# Mutating a minibinder against Spiroplasma 5-formyltetrahydrofolate cyclo-ligase

The surface that the binder covered on Spiroplasma 5-formyltetrahydrofolate cyclo-ligase consisted mostly of loops. It offered two patches rich in proline and tyrosine, several charged side chains, and the enzyme's amino terminus. A 93-residue minibinder lay across these features with two helices.

Target sequence: MSLKAKLRQKFKVLVSEFSESQKNNENQVITDWVINYLKKNNLTKIGIYNSMPNEVSTIKIVDFCLNNAIEVFVPKMCPYYSLEFYQIFENSNWEQNNPYNIKEPKELTSKVDLNDLQIIIVPILGFDDKKNRLGRGKGYYDRTLVKLSNTIKIGLAFSCQKHQEVLPIEENDVPLDFIVTGKFTL

Starting binder sequence: QSELEKEIEALQEILKKLAEQFQKAEDELDEVMDKVDEVKEKLDEGDSDDEEELIEELAELLKEEKELEAKIDEIWEEYAKYKKQLMEAEAKQ

Computed backbone of the complex, before any changes:
């Protein structure tokens, strides 16, 4: 088993052991940070993941954006572990027609050119002090991030997902601009 | 009605088999990707007696990775096709 595989297992356990109270506290701090960042920088086009229960929640961030004239784009899984981002609205419908049973937008009418996104919010399984990201291992975000030239890259994580040493990284890995937790921001 | 119910059951069985094939191919890909990472770790350690063999092994593993990715995409496409047919059949009920 590789070091990356061992680390992914470790962080999945640490998040599962995080209490609901700890998750709720950090989710609120992270949500407030992101909303403040969007306001201060007048950002109007955001790419953001649809959070799973074991991830930092994006629900309130999305709700804020939709109620404040900020265009929200969410990922859809495409062949060869690539992502496309599609606009959602308050009345958007969702489907789970993929073999993973992951919720994706049903109406695919507004695909964004990735470089039109001003900011992208990505999920993290682990991170280090150099803002390297450990993901789930299939490379969806690695393949997406390398295509971006001017987009602000922000990762959301619980504070327990910090690795104390430098993560194993590859030459083409793209570091994030910020990593936001409920305890600190890098 | 009875013929439509038989169609729905047949489509459900096809989708179940495709989901099993998808999961098996995904598990195989995970194993190959872990082996890729292990070979890269050995190369980074710099104990070079086997370096050329490790580079050749890495190339073969990366080829296998691409082949599995293509297989997974084919299963996904087939799954989506039958899922659409199932949804159309269910809408007729």
């Amino acid at each position: 088993m590789s070091l990356k595989a061992k680390l992914r297992q470790k962080f999945k356990v640490l998040v599962s052991e995080f209490s609901e109270s700890q998750k709720n506290n950090e989710n609120q701090v992270i949500t407030d940070w992101v909303i403040n960042y969007l306001k201060k920088n007048n950002l109007t086009k955001i790419g953001i993941y649809n959070s799973m229960p074991n991830e930092v929640s994006t629900i309130k961030i999305v709700d804020f954006c939709l109620n404040n004239a900020i265009e929200v784009f969410v990922p859809k899984m495409c062949p060869y572990y690539s992502l496309e981002f599609y606009q959602i609205f308050e009345n958007s419908n969702w489907e789970q027609n993929n073999p993973y049973n992951i919720k994706e937008p049903k109406e695919l009418t507004s695909k964004v050119d990735l470089n039109d996104l001003q900011i992208i919010i990505v999920p993290i399984l682990g991170f280090d002090d150099k803002k390297n990201r450990l993901g789930r291992g299939k490379g969806y975000y690695d393949r997406t991030l390398v295509k971006l030239s001017n987009t602000i890259k922000i990762g959301l994580a619980f504070s327990c997902q910090k690795h104390q040493e430098v993560l194993p990284i590859e030459e083409n890995d793209v570091p994030l601009d910020f990593i936001v937790t409920g305890k600190f921001t890098l | 009605q009875s013929e439509l119910e038989k169609e729905i059951e047949a489509l459900q069985e096809i989708l179940k088999k495709l989901a099993e094939q998808f999961q098996k191919a995904e598990d195989e890909l995970d194993e190959v990707m872990d082996k890729v990472d292990e070979v890269k770790e050995k190369l980074d350690e710099g104990d070079s007696d086997d370096e050329e063999e490790l580079i050749e092994e890495l190339a073969e593993l990366l080829k296998e990775e691409k082949e599995l990715e293509a297989k997974i995409d084919e299963i996904w496409e087939e799954y989506a096709k039958y899922k659409k047919q199932l949804m159309e059949a269910e809408a007729k009920q």

All structures and binding outcomes described here were computed, not measured. Each step made one mutation in the baseline, meaning the best binder so far, and only improvements were carried forward.

## The charged edge and the tyrosine patches

Step 1. With Asp37Lys installed, the design was predicted to be a better binder and became the baseline. On the binder's first helix, Asp37 had sat near the like-charged target Glu170, whereas lysine only grazed that residue. Binder Met33 and Asp34 also lost contacts, so relief of charge repulsion was at most a partial explanation.

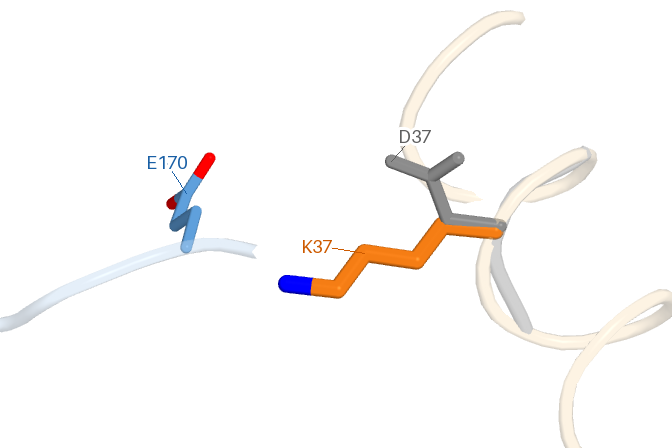
Asp37Lys beside target Glu170, with the old side chain gray, the new one orange and target residues blue. The close-ups each come from a single predicted structure, whose polar contacts are dashed; the text counts only contacts that most of the models share.

Step 2. Trp76Met retained the baseline's predicted affinity and was not adopted. On the second helix, tryptophan had rested against target Met77, Asn98, Pro99 and Tyr100. Methionine kept only Met77 and Pro99, which may have been enough, although new contacts from binder Glu69 and Ile72 could also have compensated.

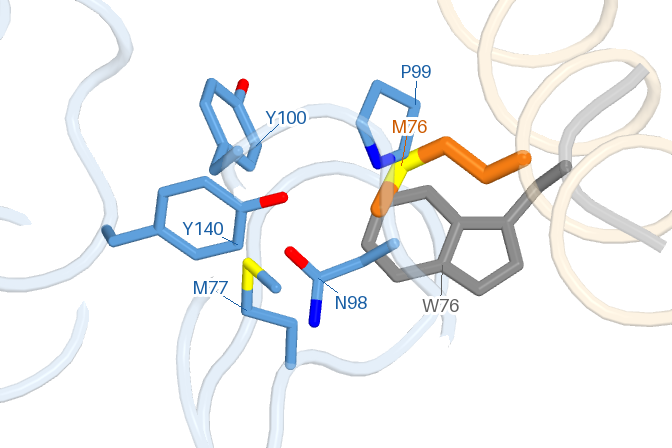
Trp76Met among target Met77, Asn98, Pro99 and Tyr100.

Step 3. For Leu29Gln, the prediction was a decline in affinity. This first-helix leucine had packed against target Tyr81. Glutamine hydrogen-bonded to target Tyr81 and Lys138, but binder Glu26 lost its hydrogen bond and salt bridge to those same residues. The new bonds apparently came at a neighbour's expense.

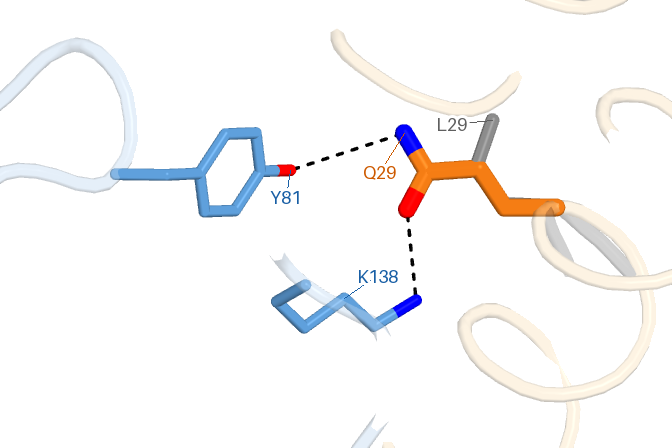
Leu29Gln with target Tyr81 and Lys138.

Step 4. Phe22Tyr appeared to impair modelled binding severely. On the first helix, phenylalanine had lain against target Pro99 and Tyr100. The variant could not be placed reliably on the target, so no contacts were available to explain the cost of the added hydroxyl.

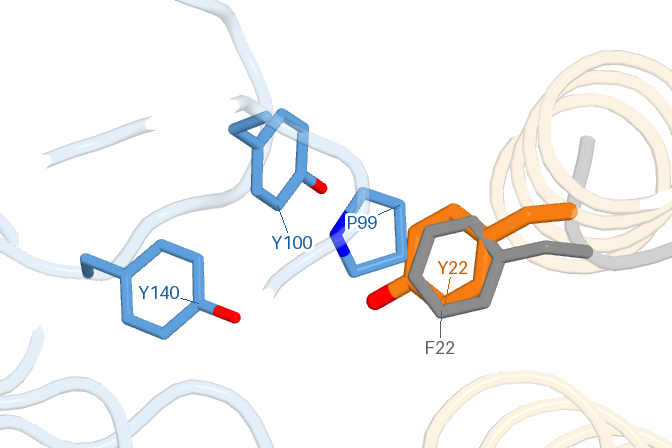
Phe22Tyr with target Pro99, Tyr100 and Tyr140.

Step 5. With Phe22Leu in place, the design was expected to be a far poorer binder. Again, no dependable binding arrangement emerged. Leucine is nonpolar but lacks a flat ring, which suggested that target Pro99 and Tyr100 called for a particular shape as well as hydrophobicity.

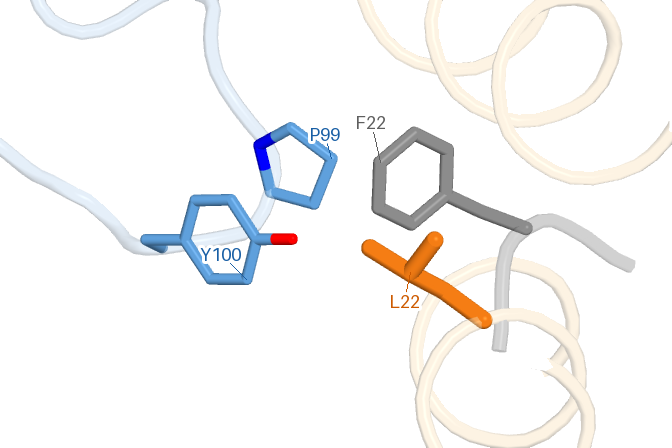
Phe22Leu with target Pro99 and Tyr100.

Step 6. Asp30Met left predicted affinity greatly diminished. The first-helix aspartate had formed a salt bridge with target Lys138, a pairing unavailable to neutral methionine. That loss was a plausible cause, though the variant's position on the target was too uncertain to inspect.

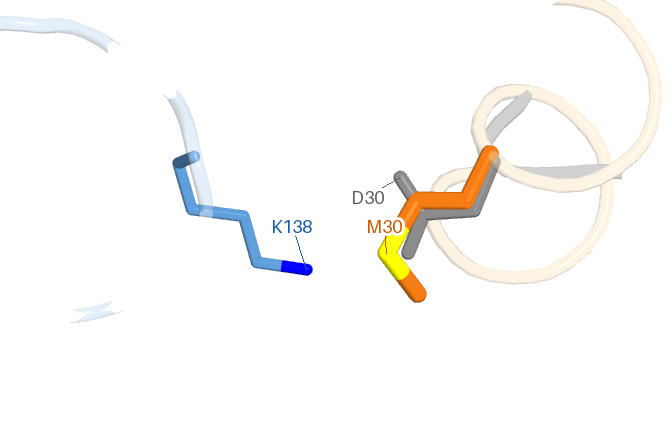
Asp30Met, overlaid on the baseline's pose, beside target Lys138.

## The asparagine–proline loop

Step 7. For Tyr79Phe, computed affinity showed no real departure from the baseline, so tyrosine stayed. From the second helix, either ring contacted target Asn97, Asn98 and Pro99, implying that the hydroxyl contributed little.

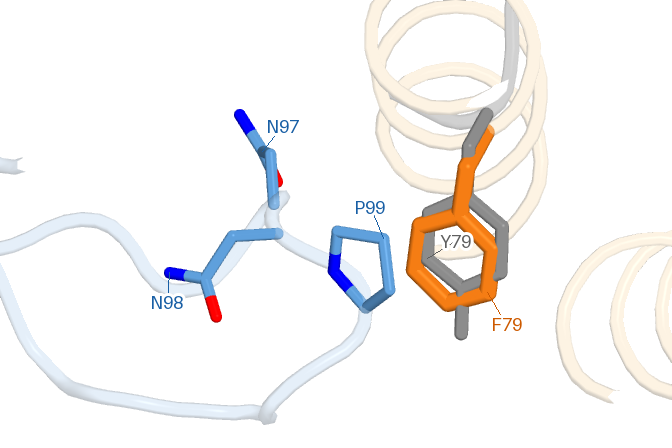
Tyr79Phe with target Asn97, Asn98 and Pro99.

Step 8. Tyr79Leu appeared to weaken predicted binding. Leucine reached target Pro99 but neither asparagine, and a new hydrogen bond from binder Lys83 to the backbone of target Asn98 did not make up the difference. A broad ring probably covered this loop better.

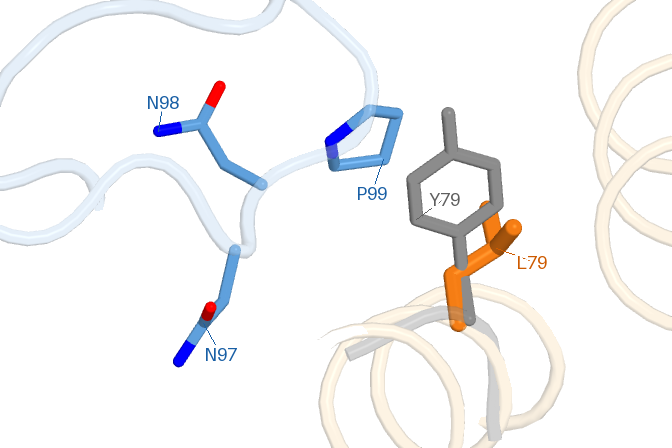
Tyr79Leu with target Asn97, Asn98 and Pro99.

Step 9. Carrying Ala80Val, the binder was predicted to be inferior. The second-helix alanine had nestled against target Asn97, while valine, despite its size, scarcely met it. Valine branches close to the backbone, which may have suited both the space and the helix less well.

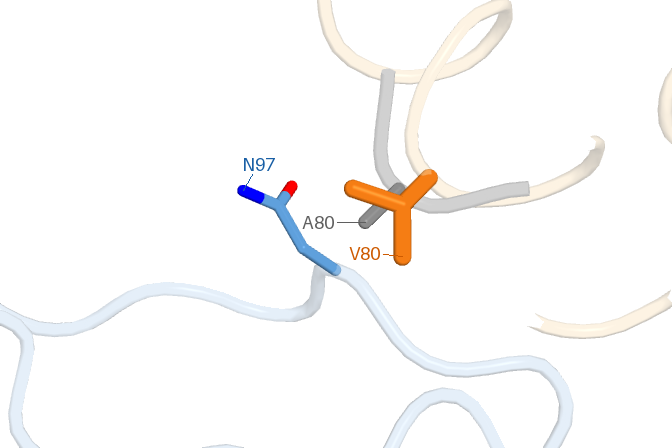
Ala80Val beside target Asn97.

## The target's lysine and the nearby nonpolar surface

Step 10. After Asp30Leu, computed affinity fell far below the baseline. Leucine touched target Gly137 and Lys138 but could not form the salt bridge. The binder shifted, and its Glu26 and Leu29 lost contacts with target Tyr81. Together with the methionine result, this suggested that nonpolar packing could not replace the charge pair.

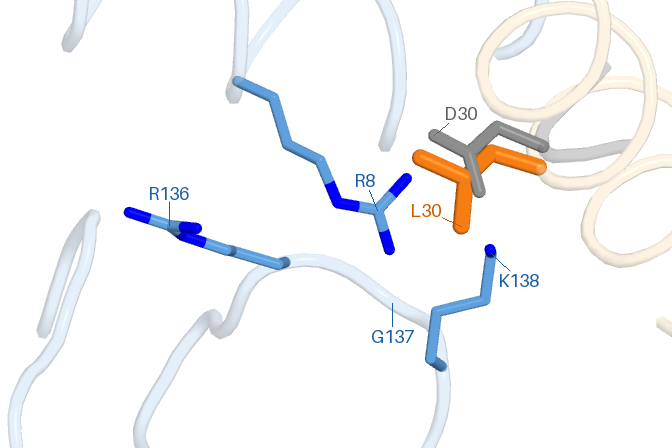
Asp30Leu with target Arg8, Arg136, Gly137 and Lys138.

Step 11. The prediction for Trp76Leu was a steep decline in affinity. Of tryptophan's target partners, leucine kept only Pro99. Binder Glu26 lost its salt bridge to target Lys138, but that had also happened with the tolerated methionine. Failure to reach target Met77 was therefore the likelier cause.

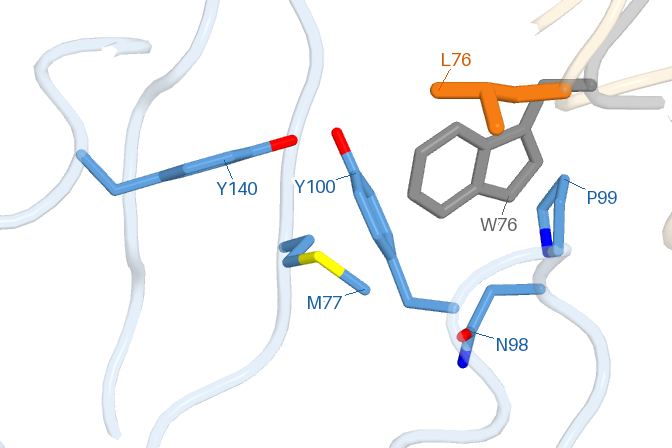
Trp76Leu among target Met77, Asn98, Pro99 and Tyr100.

Step 12. Glu69Met appeared to improve modelled binding, and it joined Asp37Lys in the baseline. In the preceding baseline, this second-helix glutamate had contacted only target Tyr80, whereas methionine lay against both Tyr80 and Tyr81. A flexible, nonpolar chain probably suited the two rings, while avoiding the cost of drawing a charge partly out of water.

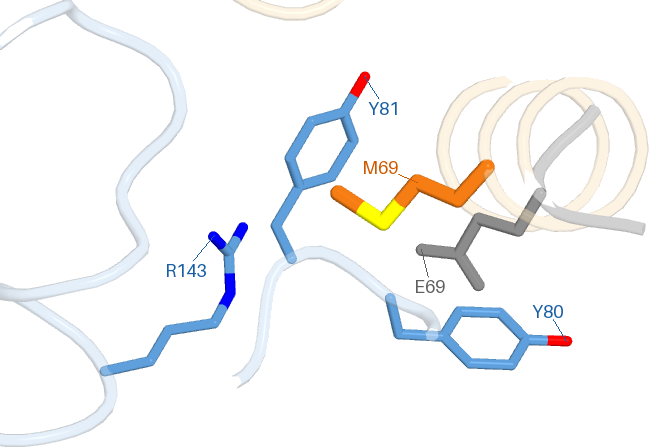
Glu69Met with target Tyr80, Tyr81 and Arg143.

Step 13. With Trp76His installed, the binder was predicted to be equivalent, and tryptophan remained. Histidine gave up target Tyr100 but held Met77, Asn98 and Pro99. This supported the idea that bridging Met77 and Pro99 mattered more than sheer size.

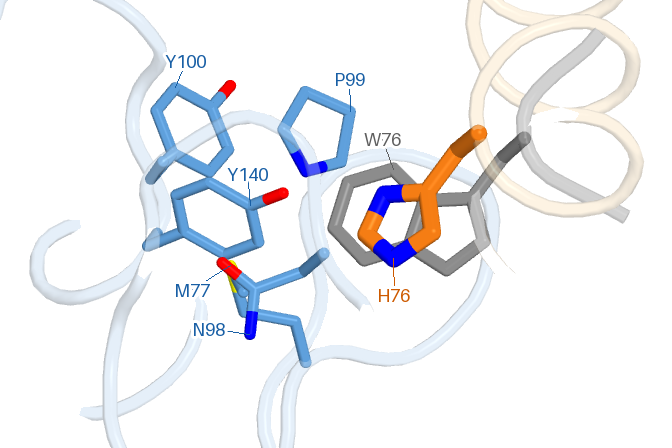
Trp76His among target Met77, Asn98, Pro99 and Tyr100.

Step 14. Phe22Tyr, repeated on the newer baseline, again left predicted affinity greatly reduced. This time the model placed tyrosine against target Pro99 and Tyr100, just like phenylalanine, although binder Glu26 no longer packed against Tyr100. So small a change in contacts did not explain so large a loss.

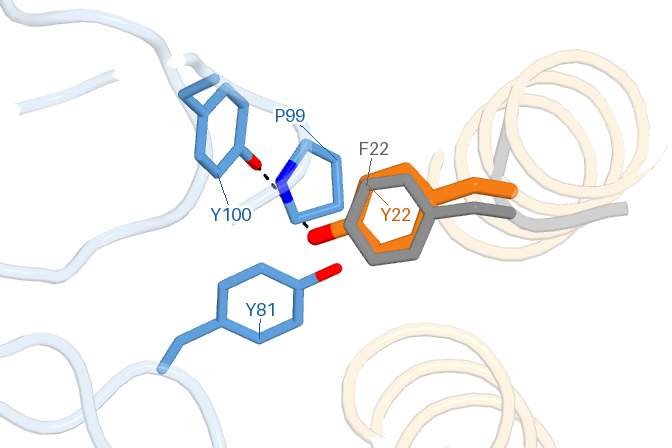
Phe22Tyr with target Tyr81, Pro99 and Tyr100.

## Polar contacts along both helices

Step 15. For Asp73Glu, modelled affinity was essentially unchanged, and the baseline stood. Both second-helix side chains touched target Pro79, but the longer glutamate lost the hydrogen bond to the backbone of target Tyr80. That bond seemed dispensable here.

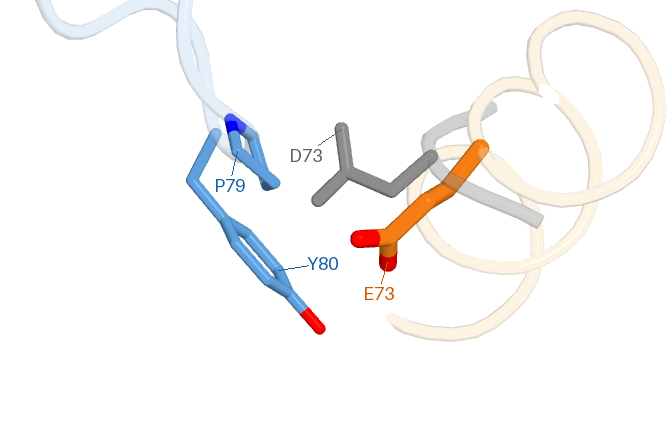
Asp73Glu with target Pro79 and Tyr80.

Step 16. Lys37Asp, reversing the first mutation, was predicted to improve binding and gave a new baseline that still carried Met69. Lysine had by now formed a salt bridge with target Glu170, and aspartate put a like charge there again. However, binder Met33 regained contact with target Lys138, while binder Asp34 again touched target Met1 and hydrogen-bonded to the backbone of Ser2.

Those gains may have outweighed the repulsion, yet the same contacts had been lost during the improvement in step 1. The preference at position 37 thus seemed to depend on the rest of the binder, in a way the contacts did not settle.

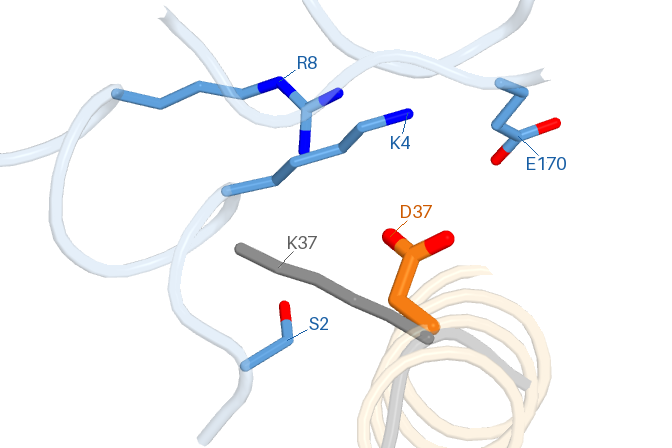
Lys37Asp with target Ser2, Lys4, Arg8 and Glu170.

## The aromatic face of the second helix

Step 17. With Tyr79Phe introduced on this baseline, the binder was again expected to be equivalent, so tyrosine was kept. Both rings covered target Asn97, Asn98 and Pro99, reinforcing the inference that the ring did the work.

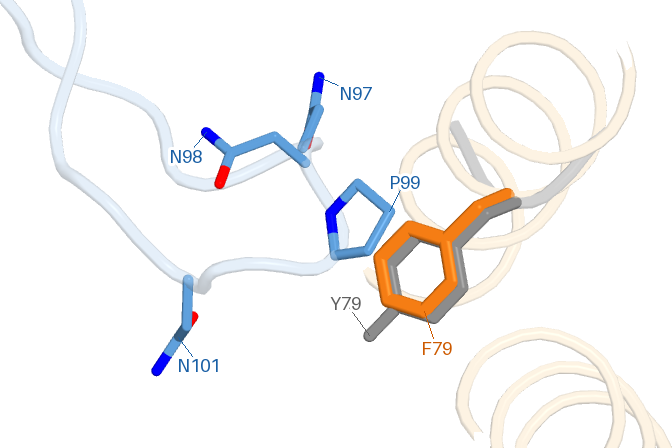
Tyr79Phe with target Asn97, Asn98, Pro99 and Asn101.

Step 18. Trp76Tyr lowered predicted affinity and was not adopted. Tyrosine preserved the contacts with target Asn98, Pro99 and Tyr100 but missed Met77. Both replacements that lost Met77 had now fared worse, while both that kept it had matched their baselines.

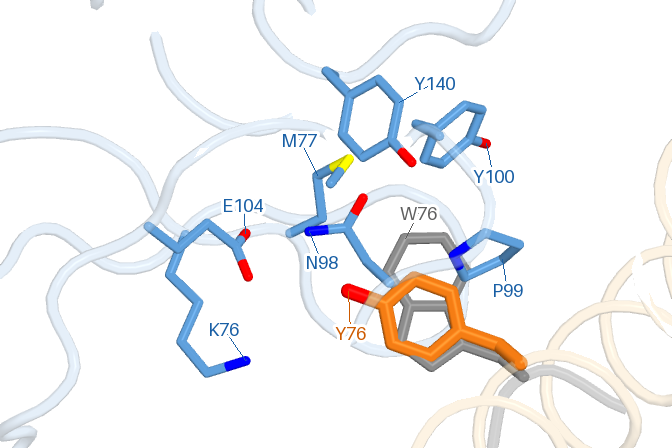
Trp76Tyr among target Met77, Asn98, Pro99 and Tyr100.

## The whole interface

The best design was the baseline from step 16. Because position 37 had reverted, it differed from the start only by Glu69Met. It was predicted to bind far better than the starting binder, and its interface was modelled with confidence.

Final binder sequence: QSELEKEIEALQEILKKLAEQFQKAEDELDEVMDKVDEVKEKLDEGDSDDEEELIEELAELLKEEKELMAKIDEIWEEYAKYKKQLMEAEAKQ

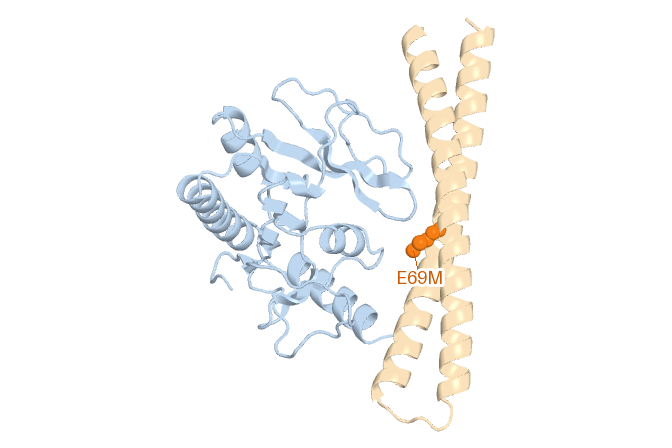
The final complex, with the target pale blue, the binder pale orange and the Glu69Met side chain as orange spheres.

On the binder's first helix, the predictions favored phenylalanine at 22 against target Pro99 and Tyr100, leucine at 29 against target Tyr81, and aspartate at 30 paired with target Lys138. They strongly disfavored tyrosine or leucine at 22 and nonpolar replacements at 30, and also penalized glutamine at 29. Position 37 showed no consistent charge preference.

On the second helix, they favored methionine at 69 against target Tyr80 and Tyr81, an aromatic ring at 79 and a small alanine at 80, while accepting either acidic residue at 73. Position 76 appeared to need a side chain reaching both target Met77 and Pro99, as tryptophan, methionine and histidine did. The choices they argued against were leucine or tyrosine at 76, leucine at 79 and valine at 80.